The surface that this binder covered was formed by several helices and adjoining loops, with aromatic and aliphatic side chains lying among charged ones. It belonged to the target, a HigA-family addiction module antidote protein from Alphaproteobacteria. None of these binders was made or assayed, so all structures and binding effects were predictions.

The target sequence was: MAIKIHPSIHVHPGPWLKRQIVDPHGVNVKELARHFSVSRQNLSNVLNGHTGLTADMAIRFEKAFGLKAETLMRMQGAYDLAQARGHEDEIKVTALATAA

The starting binder, a 94-residue miniprotein, was: DDELDEEELEERFFVISDKVERKAEKSGKGKNKDQIEALIAFYKSLTPSQQRMFIRVLRRLLYRFRRFPFYSNNPSSSREDLLEDLLKALEKLQ

Backbone model:
């Protein structure tokens, strides 16, 4: 049976990286953070989805694992927009009128 | 849809395969067949130009996986197996 995937699927790249790249590799977060020259808390926050994936971090994953930083950043952008759409009513902006 | 580029197509591969994998793990069923079926459905929704681009993206991704030490030393990398099986299935459709 084919599983239909909704076109606007949104996933935070951090938890995706943890499930699909870091955990299968078997490197622990402490050692990966040392390899990346970042704090363990910084890396852990990204992998848990508590903070967004920065461009610097995306390049670190590209260099270490062969992923494309551009793809990871697209995943982050799509996730961020989906989150913002979820609270869109709190973003109070009206169309800008043309000056008279 | 008409504006899909290589990075978005790669993203769609990652997201679709991940979501199907997580659902298959909950059911305890084999994941590669379900992943391939979902990815073929996605492929068929693309224009011919996007379909050719998707195959290029998948081939490049497989090449990268084979070249990095992590992937060549990971004895049970299901992503490499998925890519190989998917590419075989898609090339038969062309």
């Amino acid at each position: 049976m084919a599983i239909k995937i909704h076109p606007s699927i949104h996933v935070h790249p951090g938890p995706w990286l943890k499930r699909q790249i870091v955990d299968p590799h078997g490197v622990n977060v402490k050692e990966l953070a040392r390899h990346f020259s970042v704090s363990r808390q910084n890396l852990s926050n990204v992998l848990n989805g508590h903070t967004g994936l920065t461009a610097d971090m995306a390049i670190r994953f590209e260099k270490a694992f062969g992923l494309k930083a551009e793809t990871l950043m697209r995943m982050q952008g799509a996730y961020d927009l989906a989150q913002a759409r979820g609270h869109e009513d709190e973003i109070k902006v009206t169309a800008l009128a043309t000056a008279a | 849809d008409d504006e899909l580029d290589e990075e978005e197509l790669e993203e769609r591969f990652f997201v679709i395969s991940d979501k199907v994998e997580r659902k298959a793990e909950k059911s305890g069923k084999g994941k590669n067949k379900d992943q391939i079926e979902a990815l073929i459905a996605f492929y068929k929704s693309l224009t011919p130009s996007q379909q050719r681009m998707f195959i290029r993206v998948l081939r490049r991704l497989l090449y990268r996986f084979r070249r990095f030490p992590f992937y060549s030393n990971n004895p049970s990398s299901s992503r490499e197996d998925l890519l190989e099986d998917l590419l075989k299935a898609l090339e038969k459709l062309q």

The binder met the target through its first helix, its third helix, the following loop and its fourth helix. Each mutant was built on the best design so far, the template, and compared with it. Every replacement was in the binder.

We begin with methionine in place of Arg79, a fourth-helix residue that hydrogen-bonded to the backbone of target Gln20. With methionine installed, the design was predicted to be a superior binder. Met79 rested against Gln20, suggesting that nonpolar contact suited this spot better than a charged donor. This became the template.

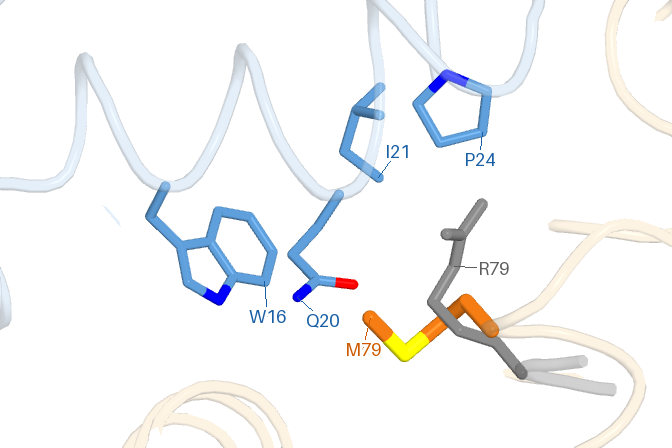
Methionine in place of Arg79 near target Trp16 and Gln20, with the old side chain gray, the new one orange and target residues blue. Here and below, any dashes link polar atoms that lie close in one sampled model; the text goes by what most predictions agree on, which may be fewer bonds.

The next mutant had phenylalanine in place of Glu21, alanine in place of Phe68 and phenylalanine in place of Tyr71. First-helix Glu21 had hydrogen-bonded to target Gln20. In the loop, Phe68 had covered target Ala64 through Gly66, while Tyr71 touched target His25 and Phe65 and bonded to the latter's backbone. Together, the replacements improved predicted binding. Phe21 lay on Gln20, Ala68 and Phe71 touched target Phe65, and binder Phe70 gained target Leu32, His35 and a backbone hydrogen bond with Ala64. The loop may have seated better, though no replacement could be credited individually. All three entered the template.

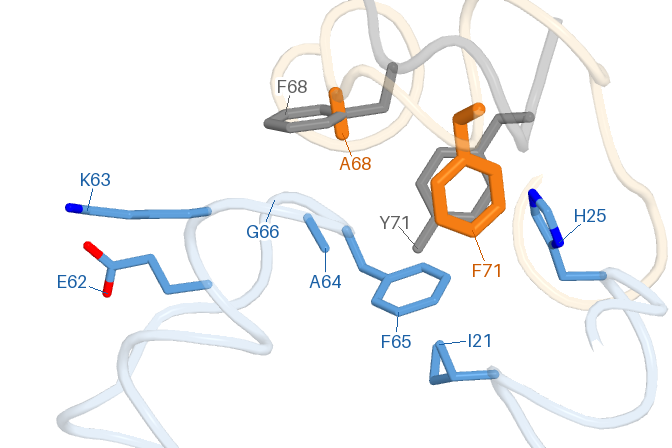
Alanine in place of Phe68 and phenylalanine in place of Tyr71, near target His25, Ala64 and Phe65.

Then came methionine in place of Phe14, tryptophan in place of Phe65 and phenylalanine in place of Pro69. These first-helix, third-helix and loop residues had touched, respectively, target Trp16, Leu67 and Thr71; Ile21 and Leu67; and Ala64. Under these replacements, computed affinity went down sharply. Met14 lost Leu67, Trp65 added Trp16, and Phe69 lay on Ile21, Pro24 and His25. The binder shifted and its Phe70 left target His25, perhaps displaced by the added bulk.

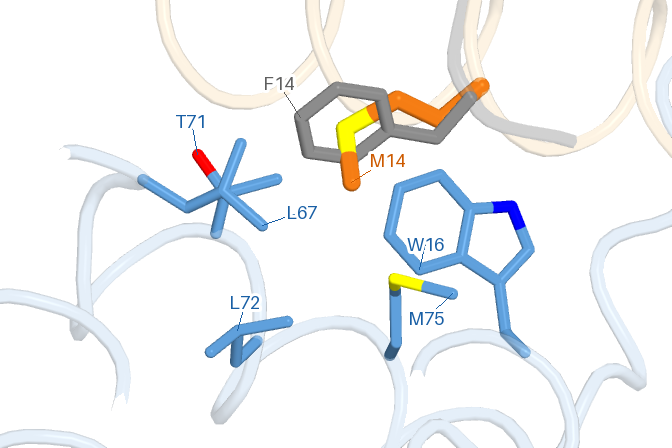
Methionine in place of Phe14, near target Trp16, Leu67 and Thr71.

Leucine in place of Phe70 altered a loop residue nestled among target His25, Val27, Leu32, His35, Ala64 and Phe65. With leucine installed, the design was modelled as a roughly equivalent binder. It lost Val27 and Leu32 but kept the other contacts and the backbone hydrogen bonds, so a ring seemed dispensable. The template kept phenylalanine.

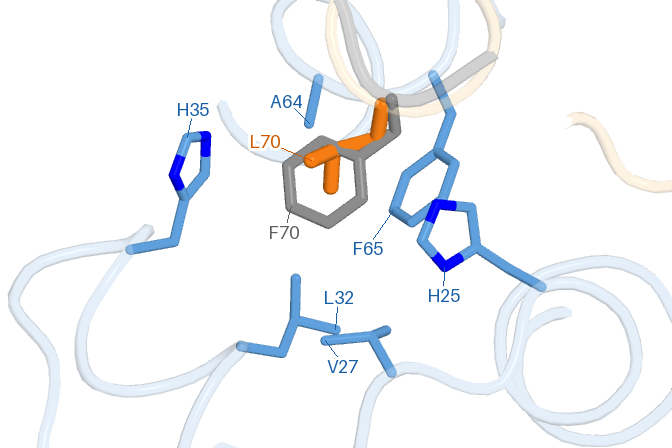
Leucine in place of Phe70, among target His25, Leu32, His35 and Phe65.

Next door, glutamate in place of Phe71 removed a ring lying on target Phe65. The replacement weakened predicted binding. Glu71 only grazed target His25, and its carboxylate was probably a poor partner for this aromatic patch.

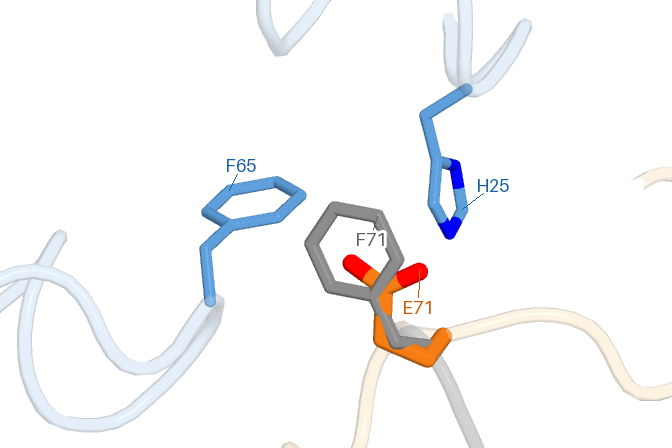
Glutamate in place of Phe71, near target His25 and Phe65.

Methionine in place of Arg64 changed a third-helix residue that hydrogen-bonded to the backbone of target Gly66 and leaned on Lys68. Under methionine, expected affinity went down. Met64 touched Gly66 and Leu67 but could not donate that bond, and the binder's loop lost contacts with target Leu32, Ala64 and Phe65. The arginine may have helped anchor the loop.

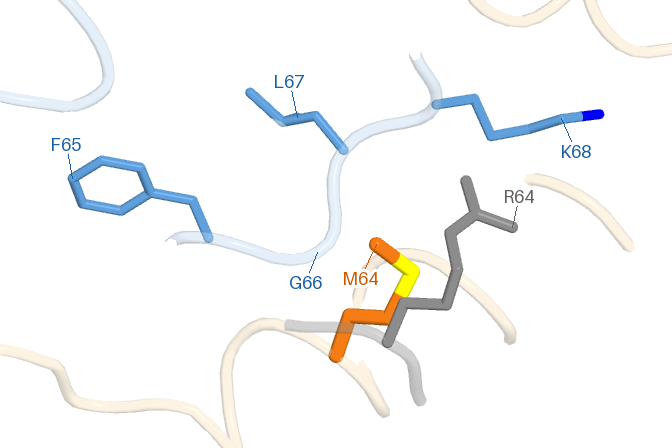
Methionine in place of Arg64, near target Gly66, Leu67 and Lys68.

Another mutant combined glutamine in place of Glu8, phenylalanine in place of Arg64 and methionine in place of Phe65. First-helix Glu8 had formed a salt bridge with target Arg74, while the others held target Gly66 and Lys68, and Ile21 and Leu67, respectively. With these installed, the design was predicted to be a far inferior binder. Gln8 scarcely reached Arg74, Phe64 lay on target Phe65 and Gly66 without a hydrogen bond, and Met65 kept only Ile21. Binder Phe70 also lost its backbone bonds. Any of these losses could have contributed.

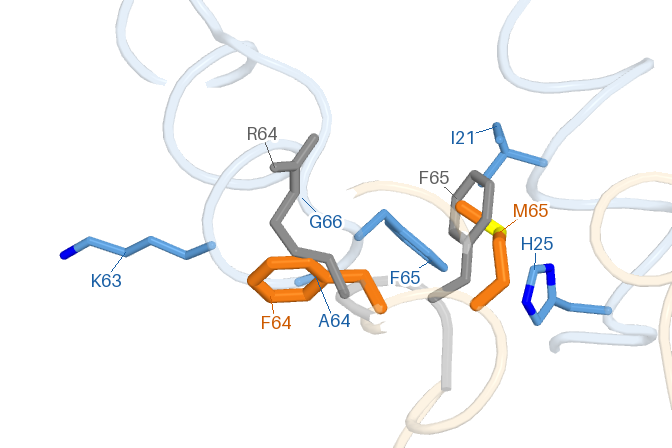
Phenylalanine in place of Arg64 and methionine in place of Phe65, near target Ile21, Phe65 and Gly66, with the old binder laid onto the new pose.

Glutamine in place of Glu7 neutralized a first-helix residue that paired with target Lys68 and touched Glu70 and Arg74. This had essentially no effect on modelled binding. Gln7 stayed against Arg74 and hydrogen-bonded to target Thr71, possibly offsetting the lost salt bridge. Glu7 was retained.

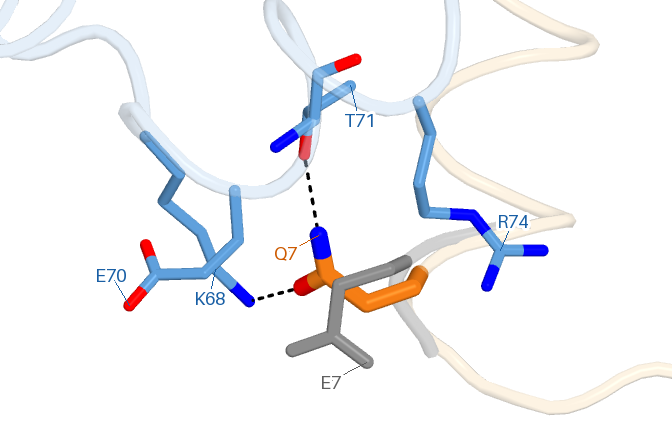
Glutamine in place of Glu7, near target Lys68, Thr71 and Arg74.

Isoleucine in place of Phe65 removed the binder ring that sat on target Ile21 and Leu67. Under isoleucine, predicted affinity went up. Yet Ile65 merely brushed the target's own Phe65, and binder Phe14 lost target Leu67, so the contacts did not explain the gain. Isoleucine joined the template.

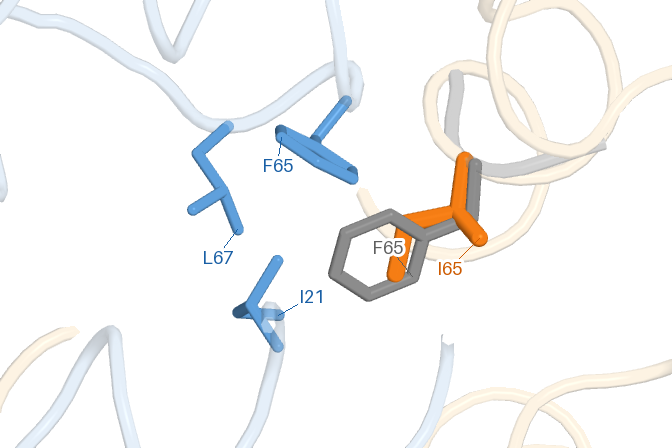
Isoleucine in place of binder Phe65, near target Ile21, Phe65 and Leu67.

Back on the first helix, tyrosine in place of Glu10 changed a hydrogen-bond partner of target Thr71. With tyrosine installed, the design was expected to be a much inferior binder. The ring lay against target Lys68 and Thr71 without that bond, and binder Asp5 lost its salt bridge to target Arg74. A compact acceptor apparently fitted better here.

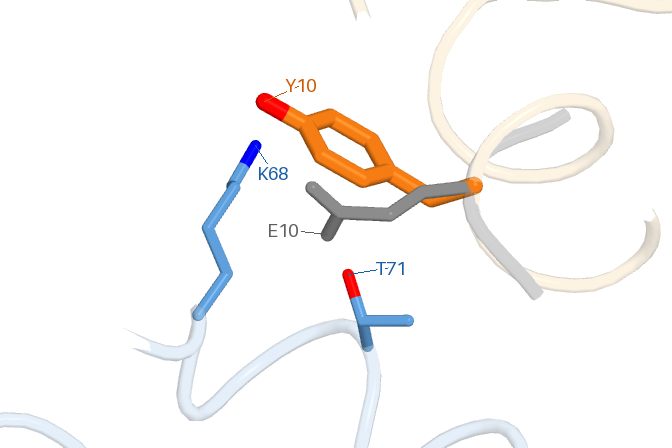
Tyrosine in place of Glu10, near target Lys68 and Thr71.

Tyrosine in place of Glu10 then appeared alongside leucine in place of Lys19 and proline in place of Ser78. First-helix Lys19 had touched target Ile9, and fourth-helix Ser78 had skimmed Gln20 and Pro24. The combination greatly weakened computed binding. Leu19 reached target Ile5 as well as Ile9, and Pro78 met Pro24, but Tyr10 again lacked the Thr71 bond. Given its effect alone, tyrosine was the likeliest cause.

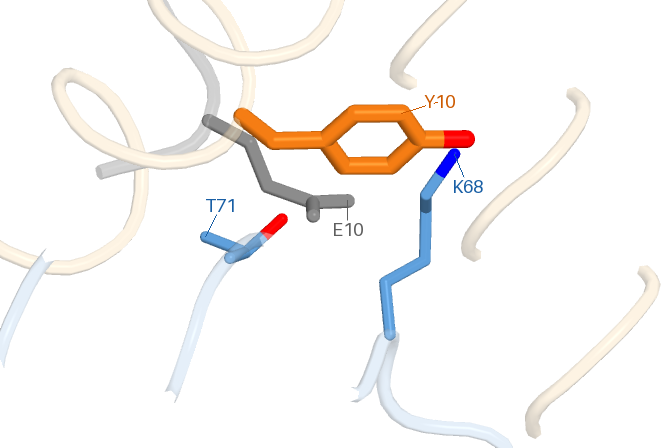
Tyrosine in place of Glu10 in the combined mutant, near target Lys68 and Thr71.

Glutamine in place of Leu61 altered a third-helix residue in faint contact with target Leu67. Under glutamine, modelled affinity went down. Gln61 hydrogen-bonded to the backbone of target Gly66, while binder Arg64 lost touch with target Lys68. The new bond perhaps failed to repay the cost of sheltering an amide from water.

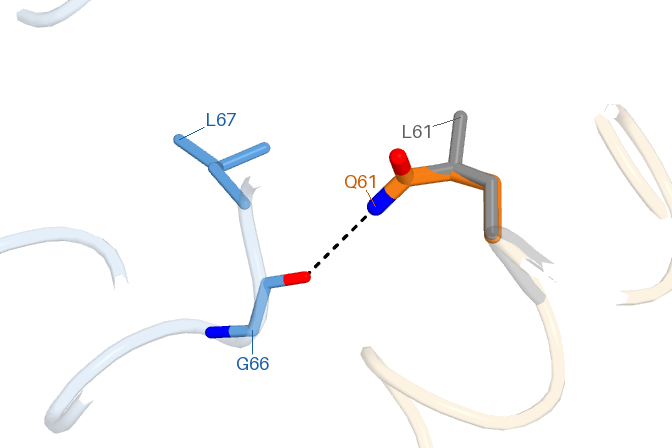
Glutamine in place of Leu61, near target Gly66 and Leu67.

Glutamate in place of Arg22 reversed a first-helix charge lying against the similarly charged target Arg19. With glutamate installed, the design was predicted to be an inferior binder. Glu22 did form a salt bridge with Arg19, so the contacts left the decline unexplained.

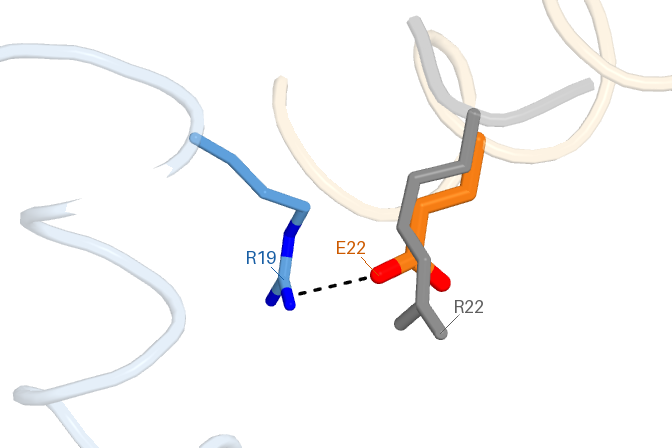
Glutamate in place of Arg22, beside target Arg19.

On the second helix, glutamate in place of Lys33 changed a residue with no lasting target contact. It had no appreciable effect on predicted binding. Glu33 also stayed clear of the target, and was not adopted.

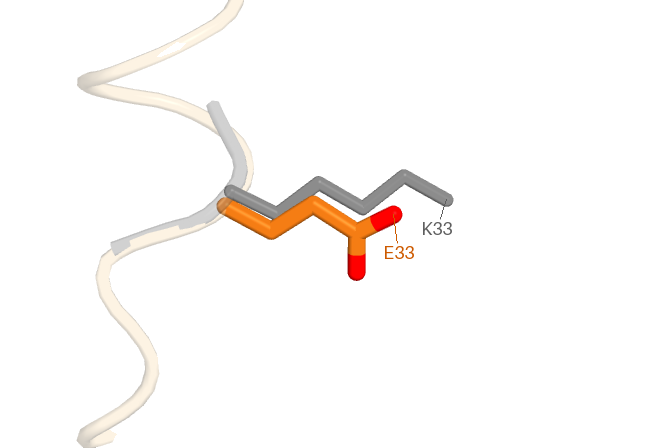
Glutamate in place of Lys33, with no target residue close enough to draw.

Lysine in place of Glu37 made the opposite reversal on that helix, again away from the interface. Under lysine, computed affinity held about steady. Lys37 found no partner, presumably being too distant to matter, and the template stood.

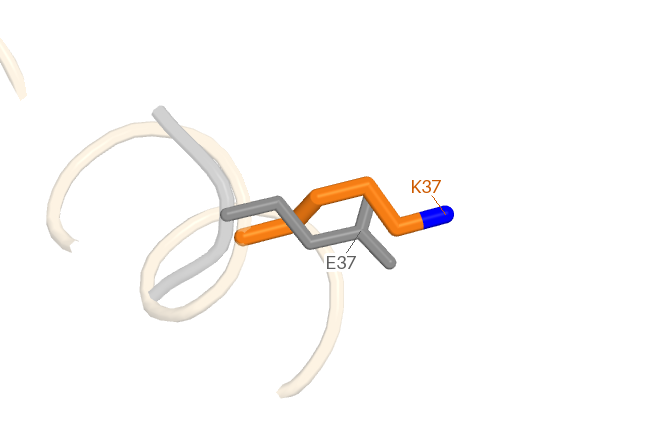
Lysine in place of Glu37, with no target residue close enough to draw.

Proline in place of Ser78, now alone, revisited the light contact with target Gln20 and Pro24. With proline installed, the design was modelled as a broadly equivalent binder. Pro78 settled on Pro24 while binder Phe70 lost its backbone bond to target His25, a possibly even trade. Serine stayed.

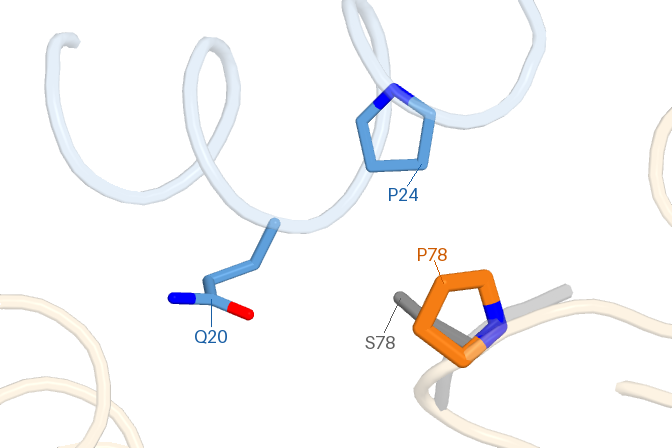
Proline in place of Ser78, near target Gln20 and Pro24.

A further mutant carried glutamine in place of Glu8, glutamine in place of Arg64 and tyrosine in place of Phe71. The old residues had engaged, respectively, target Arg74; Gly66 and Lys68; and His25 and Phe65. These replacements weakened expected binding. Gln8 hardly met Arg74, Gln64 touched Gly66 without bonding, and Tyr71 only grazed His25. Their effects were inseparable, although every replacement of Arg64 had lost the Gly66 bond and accompanied a predicted decline.

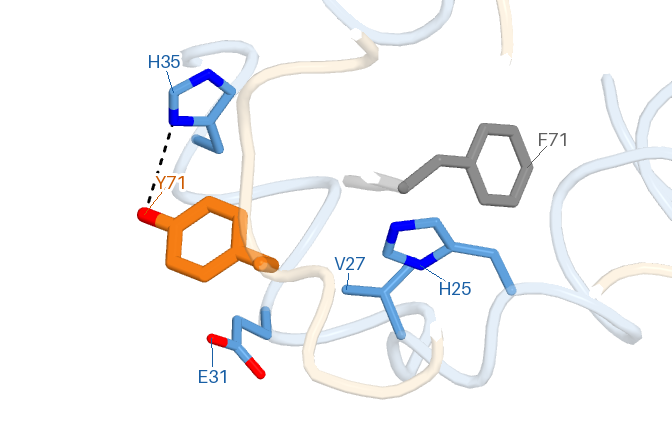
Tyrosine in place of Phe71, near target His25, Val27 and His35, with the old binder laid onto the new pose.

Leucine in place of Ser78 put a larger side chain where serine had skimmed target Gln20 and Pro24. Under leucine, predicted affinity was little changed. Leu78 leaned on Pro24, as proline had, suggesting that this contact added little. It was not kept.

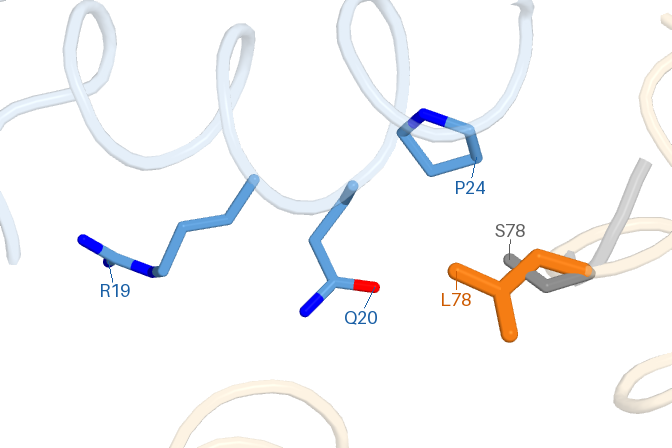
Leucine in place of Ser78, near target Gln20 and Pro24.

The best design overall therefore carried Phe21, Ile65, Ala68, Phe71 and Met79, the last now resting on target Trp16. It was predicted to bind far better than the start, with a confidently modelled interface.

Its sequence was: DDELDEEELEERFFVISDKVFRKAEKSGKGKNKDQIEALIAFYKSLTPSQQRMFIRVLRRLLYRIRRAPFFSNNPSSSMEDLLEDLLKALEKLQ

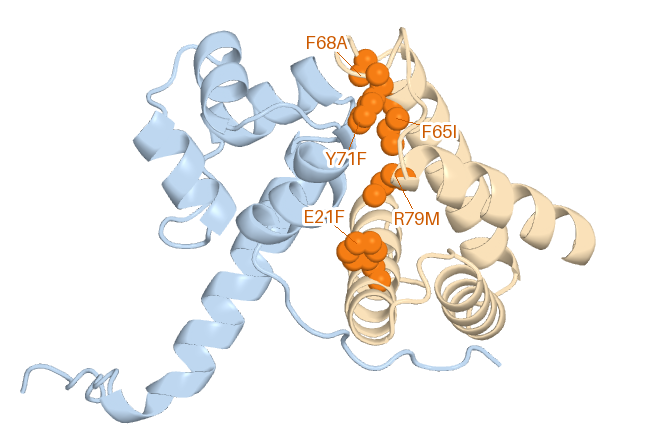
The final complex, with the target pale blue, the binder pale orange and side chains that differed from the start as orange spheres.

What did this target want? The predictions favored a hydrophobic binder loop over target His25, His35, Ala64 and Phe65, with phenylalanine or leucine at 70 and phenylalanine at 71. They favored arginine at binder position 64, bonded to target Gly66, with leucine at 61 and isoleucine at 65 nearby. Around target Trp16 and Gln20, the best model used binder Phe14, Asp18, Phe21 and Met79, though only methionine's benefit was isolated. Toward target Thr71 and Arg74, it used first-helix acids, with Glu10 apparently important and the charge at 7 dispensable.

The predictions argued against tyrosine at binder position 10, glutamate at 22 or 71, glutamine at 61, and giving up Arg64, while positions 33, 37 and 78 tolerated the replacements tried. A new salt bridge or hydrogen bond did not by itself ensure better predicted binding.